User: The surface my binder covers on phosphoribosyl-AMP cyclohydrolase from Bifidobacterium longum is mostly loops, with a few strand and helix residues. The binder is a 94-residue minibinder.

Target sequence: MTDTTYDNSTELDPRIAARLKRDAKGLVAAVIQQYDTREVLMVGYMNDEALRRTLTTGRVTFWSRSRQEYWRKGDTSGHVQYVKGVSLDCDGDALLVEVDQVGAACHTGKRSCFLEGGPLPVVEGHRPAEQ

Starting binder: DEYRERAIKLIGSEEEFEKFFRMFREAFGEDATYEQFYELYKNVAAGVSNGGDLESLKYYYTDNYLDSPEAIRRFDELFPAMIARREEYLKANQ

Backbone model:
Amino acid sequence: MTDTTYDNSTELDPRIAARLKRDAKGLVAAVIQQYDTREVLMVGYMNDEALRRTLTTGRVTFWSRSRQEYWRKGDTSGHVQYVKGVSLDCDGDALLVEVDQVGAACHTGKRSCFLEGGPLPVVEGHRPAEQ
Amino acid sequence: DEYRERAIKLIGSEEEFEKFFRMFREAFGEDATYEQFYELYKNVAAGVSNGGDLESLKYYYTDNYLDSPEAIRRFDELFPAMIARREEYLKANQ
Repeated sequence: MTDTTYDNSTELDPRIAARLKRDAKGLVAAVIQQYDTREVLMVGYMNDEALRRTLTTGRVTFWSRSRQEYWRKGDTSGHVQYVKGVSLDCDGDALLVEVDQVGAACHTGKRSCFLEGGPLPVVEGHRPAEQ
Repeated sequence: DEYRERAIKLIGSEEEFEKFFRMFREAFGEDATYEQFYELYKNVAAGVSNGGDLESLKYYYTDNYLDSPEAIRRFDELFPAMIARREEYLKANQ
């Protein structure tokens, strides 16, 4: 019950798996967000087993297609992502993963990868005034 | 080439640049450019200097650009060597 996310299964819950719309390589995009500030930190990719591990171990797990291996962010760097919640979007083709991110999410040392790419110029939209 | 000179300046050694660029082409192909190499080294250098997440950078490059075990093996020789060079450079220039 305490630290009790048991990995008693060798596969992703079939009810979850049936809802996923995977890309051609069997992956679903995962938007990683800081759980308290709601800052979007990065995007990663998961196959079914990476998602299963993310749901059951308290650590975010990704799949590397090129290396054919699972990896957990922070195992080497110490910049660990502790899972606080996981939601599937309405179409099943993206995940929102709420985390407590230790340190920097970005390879450049910035908290969020979107701060490193920086803002693009935009013409701001405005909602009509209420009457 | 502008990127060749930028890379040499950032690395702080023409000799190290030539070694890394040769290794880079071994991993990424003989058509790989100075600009592509400069961008990789710049990202590694930023990560080392600012405490960034070099794990993610490693997986990003292999997942997006490399498609053979041999290329990945060559990259795995290059990437730590770049990190080590940047660490050495920072210590020498404190």

How do they meet?

Reply: Binder helix 4 lies along the target stretch from S64 to T76, and helix 5 reaches target S66 and R67. Helix 3 and the loop after it meet a second target loop, around C106 to T108. All structures and outcomes here are computed, not measured, with binding changes reflecting how a prediction rates each variant's interface.

User: Each step mutates the best binder so far, the baseline. What does I72V do?

Reply: The modelled interaction gets stronger, and I72V enters the baseline. In helix 5, isoleucine rests against target S66 and R67, while valine, one carbon smaller, rests against R67. A smaller side chain may fit this loop more comfortably, though the contacts don't really explain the gain.

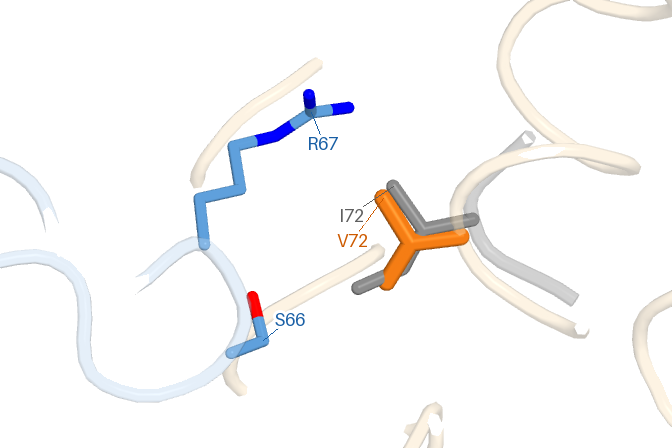
Binder mutation I72V, with the old side chain in gray, the new one in orange, and target S66 and R67 in blue. Dashes in these pictures mark polar contacts in a single prediction; the discussion ignores those that don't recur across predictions.

User: What about Y59F+T62Q, in helix 4?

Reply: The pair is predicted to impair binding severely, so the baseline stays. Binder Y59 lies against target S64, R67, E69 and W71 and hydrogen-bonds to E69, while binder T62 hydrogen-bonds to target S66 and R67. The mutant cannot be placed reliably on the target. Removing both hydroxyls may undo this polar network, but the blame can't be assigned to either mutation.

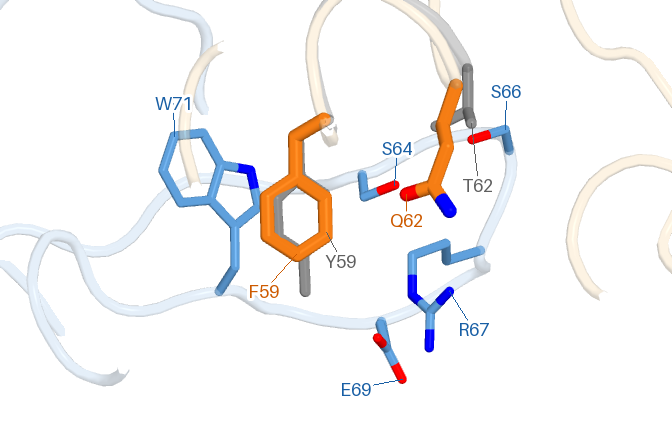
Y59F+T62Q beside target S64, S66, R67, E69 and W71.

User: And G52H+D53Y, in the loop before helix 4?

Reply: This is expected to be a much weaker binder and is dropped. Binder G52 only grazes the target, but D53 forms a salt bridge with target K73 and backbone hydrogen bonds with target C106 and H107. No trustworthy bound arrangement emerges for the mutant, so lost charge and added bulk are only plausible causes.

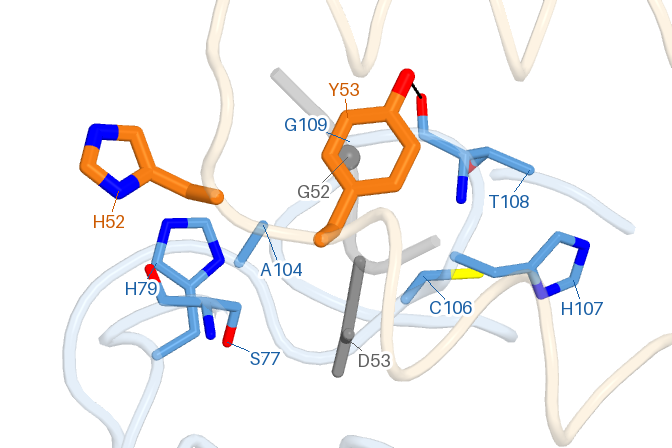
G52H+D53Y near target S77, H79, C106 and H107.

User: What happens with D53Y alone?

Reply: The modelled interface deteriorates sharply, and D53 stays. Tyrosine gives up the salt bridge and backbone bonds to lie against target H79, A104, H107 and G109. New contacts form nearby, but helix 3 loses contacts with target H107 and T108. This mutation is damaging even without G52H, suggesting that the site suits a small, negatively charged residue.

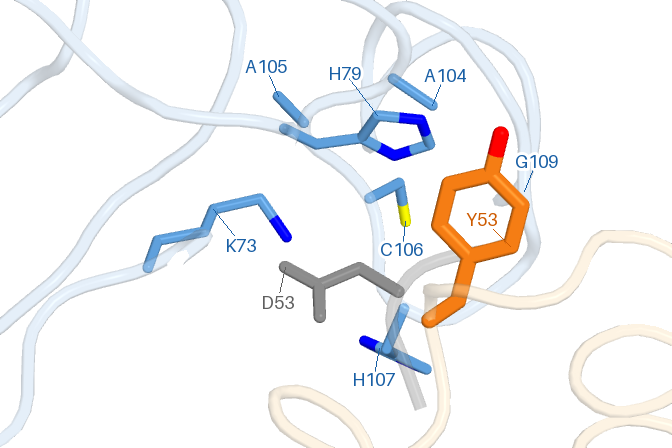
D53Y among target K73, H79, A104, C106, H107 and G109.

User: How does N43D+L57F fare?

Reply: It is predicted to improve binding slightly, and both mutations carry forward. Binder positions 43, in helix 3, and 57, in helix 4, touch target H107 before and after. Elsewhere, binder D53 and E55 gain hydrogen bonds to target S77 and the D75 backbone respectively, while binder S56 loses one to target K73. An aromatic ring may pack better against histidine, but this step doesn't separate the mutations.

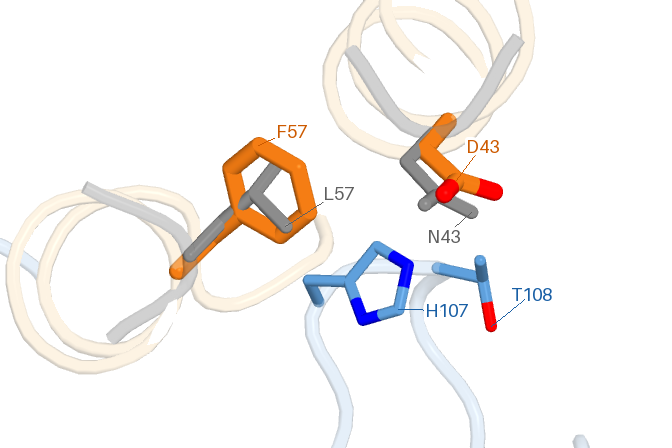
N43D+L57F with target H107 and T108.

User: What does K58A do, in helix 4?

Reply: The modelled interaction probably gets weaker, so K58 is retained. The lysine leans on target R67 despite their like charges, whereas alanine offers a backbone hydrogen bond to it. Packing by lysine's long side chain may be worth more than the repulsion costs.

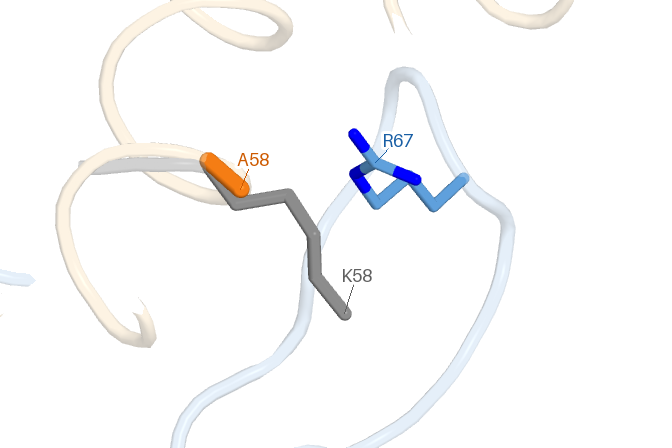
K58A next to target R67.

User: And Y59Q?

Reply: Y59Q is expected to make a far weaker binder, and tyrosine stays. The prediction finds no dependable placement, so there are no new contacts to compare. Glutamine can hydrogen-bond, but presumably cannot replace the broad ring lying against target R67 and W71.

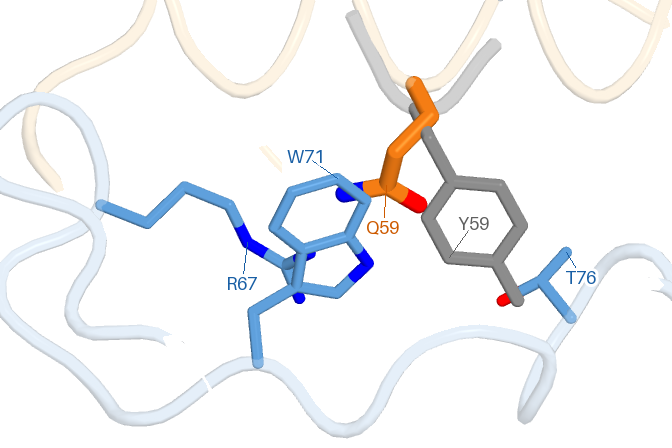
Y59Q, with the old binder laid onto the new pose, near target R67, W71 and T76.

User: What about D63Q, further along helix 4?

Reply: The modelled interaction gets much weaker, leaving the baseline unchanged. Binder D63 hydrogen-bonds with target S64, R65 and S66, using both side chain and backbone. Glutamine keeps only a bond from its backbone to S66, and helix 3 loses contacts with target T108. A short carboxylate seems well matched to this loop's hydroxyls and backbone amides.

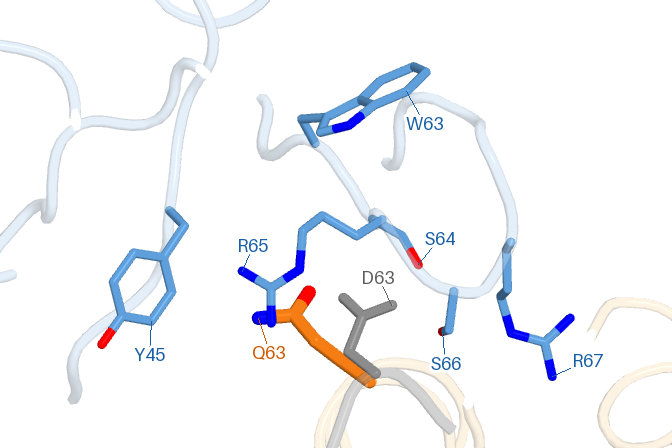
D63Q facing target S64, R65, S66 and R67.

User: What if D43N restores the starting residue there?

Reply: Predicted binding is about the same, and the baseline keeps D43. Asparagine still touches target H107 and adds a hydrogen bond to it, while contacts around binder D53 and E55 shift. This points to L57F as the likelier source of the earlier slight gain.

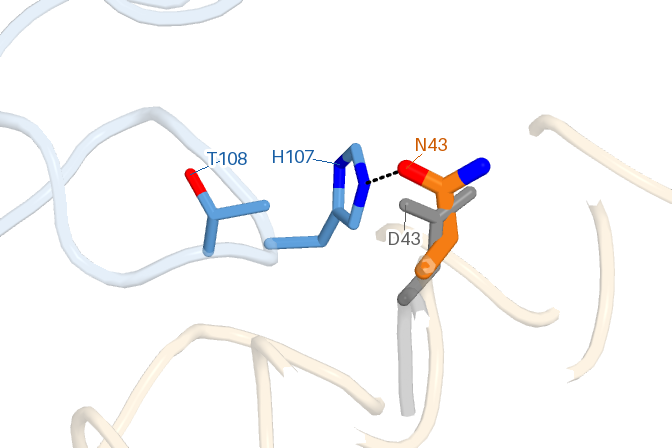
D43N beside target H107 and T108.

User: How about S56Y, in helix 4?

Reply: The modelled interface improves slightly, and S56Y joins the baseline. Serine touches only target W71, whereas tyrosine reaches target M42, W71, K73, H107 and C113. The ring appears to fill space between the two contacted regions. Binder N50 and E55 lose hydrogen bonds to the target backbone, which may limit the benefit.

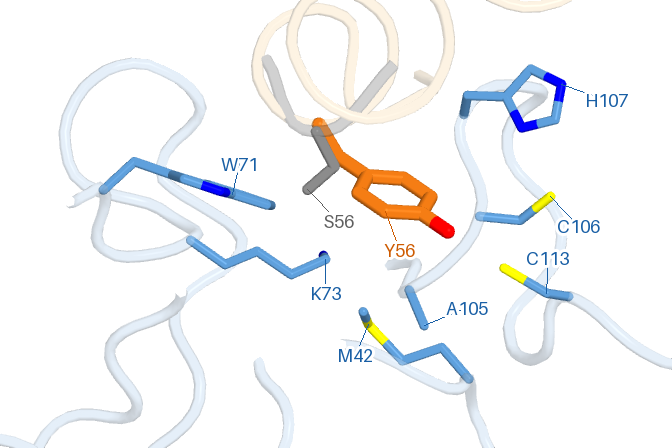
S56Y among target M42, W71, K73, H107 and C113.

User: With Y56 in place, what does D43N do?

Reply: The modelled interaction is essentially unchanged, so D43 remains. Both residues touch and hydrogen-bond to target H107. Asparagine removes a negative charge near target E116 but gives up contact with target T108. Charge at this position seems to matter little.

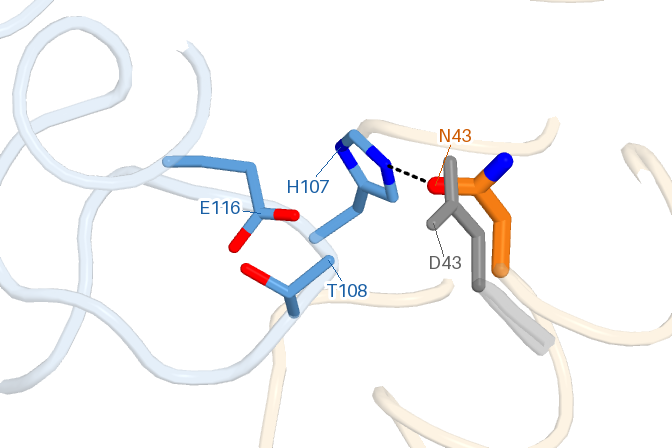
D43N with target H107, T108 and E116.

User: And Y59M?

Reply: It is predicted to impair binding and is not kept. Methionine still lies against target R67, E69 and W71, but lacks tyrosine's contact with S64 and hydrogen bond to E69. Binder D43 also loses its hold on target H107 and T108. A flexible hydrophobic chain apparently does only part of tyrosine's job.

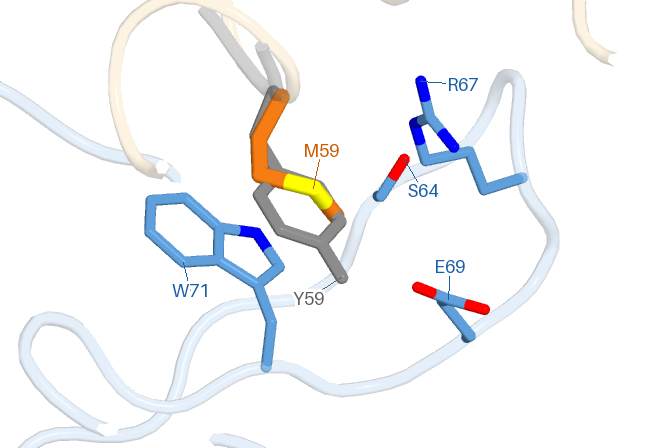
Y59M against target S64, R67, E69 and W71.

User: What happens with F57S?

Reply: The modelled interface deteriorates, so F57 stays. Phenylalanine rests on target H107, which serine hardly reaches, and binder D43 loses its contacts with that histidine too. This fits a need for a large nonpolar side chain here.

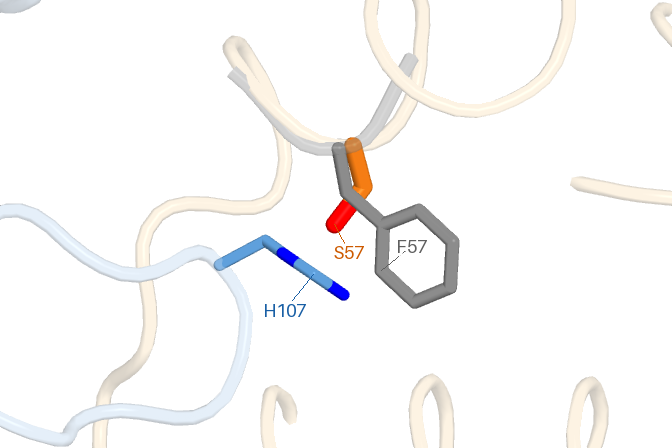
F57S next to target H107.

User: What does D63Q do on the present baseline?

Reply: It is predicted to impair binding greatly and is set aside. This time glutamine touches target S64 and R65 and keeps hydrogen bonds to the loop's backbone, but aspartate's bonds to the S64 and S66 side chains are gone. Binder Y56 also loses contact with target K73. Both D63Q steps suggest that aspartate's length, charge or both matter.

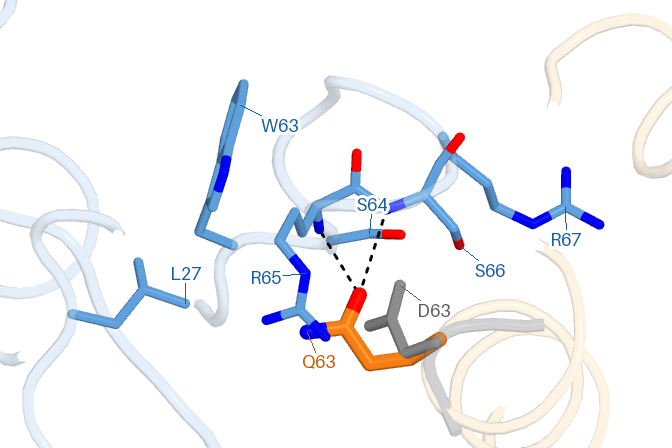
D63Q near target W63, S64, R65, S66 and R67.

User: Which design comes out best overall?

Reply: The one carrying N43D+S56Y+L57F+I72V. It is expected to be a much stronger binder than the start, and its interface is predicted with confidence.

Final binder: DEYRERAIKLIGSEEEFEKFFRMFREAFGEDATYEQFYELYKDVAAGVSNGGDLEYFKYYYTDNYLDSPEAVRRFDELFPAMIARREEYLKANQ

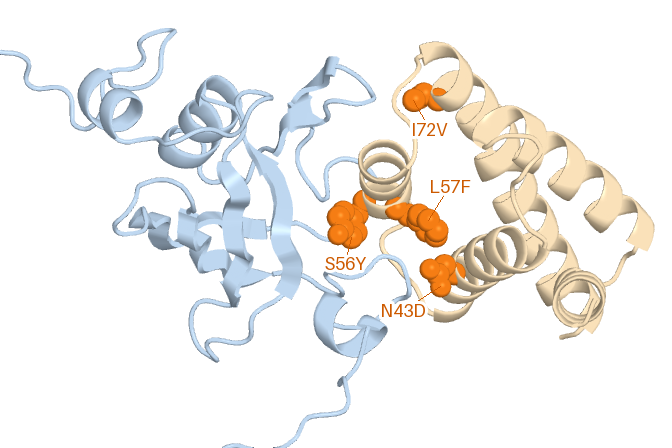
The whole final complex, with the target pale blue, the binder pale orange and side chains that differ from the start as orange spheres.

User: So what does this target want from a binder?

Reply: The predictions favor three binder anchors: aspartate at 53 to pair with target K73, tyrosine at 59 to lie against target W71 and bond to E69, and aspartate at 63 to grip the target loop from S64 to S66.

Around these, they modestly favor aromatic rings near target H107, with tyrosine at binder position 56 and probably phenylalanine at 57. Valine is preferred to isoleucine at 72, lysine is probably worth keeping at 58, and 43 accepts aspartate or asparagine. Binder E55, T62 and D76 add polar contacts, though none is tested alone.

They disfavor a bulky ring at binder position 53, glutamine at 63, methionine or glutamine at 59, and shrinking 57 to serine.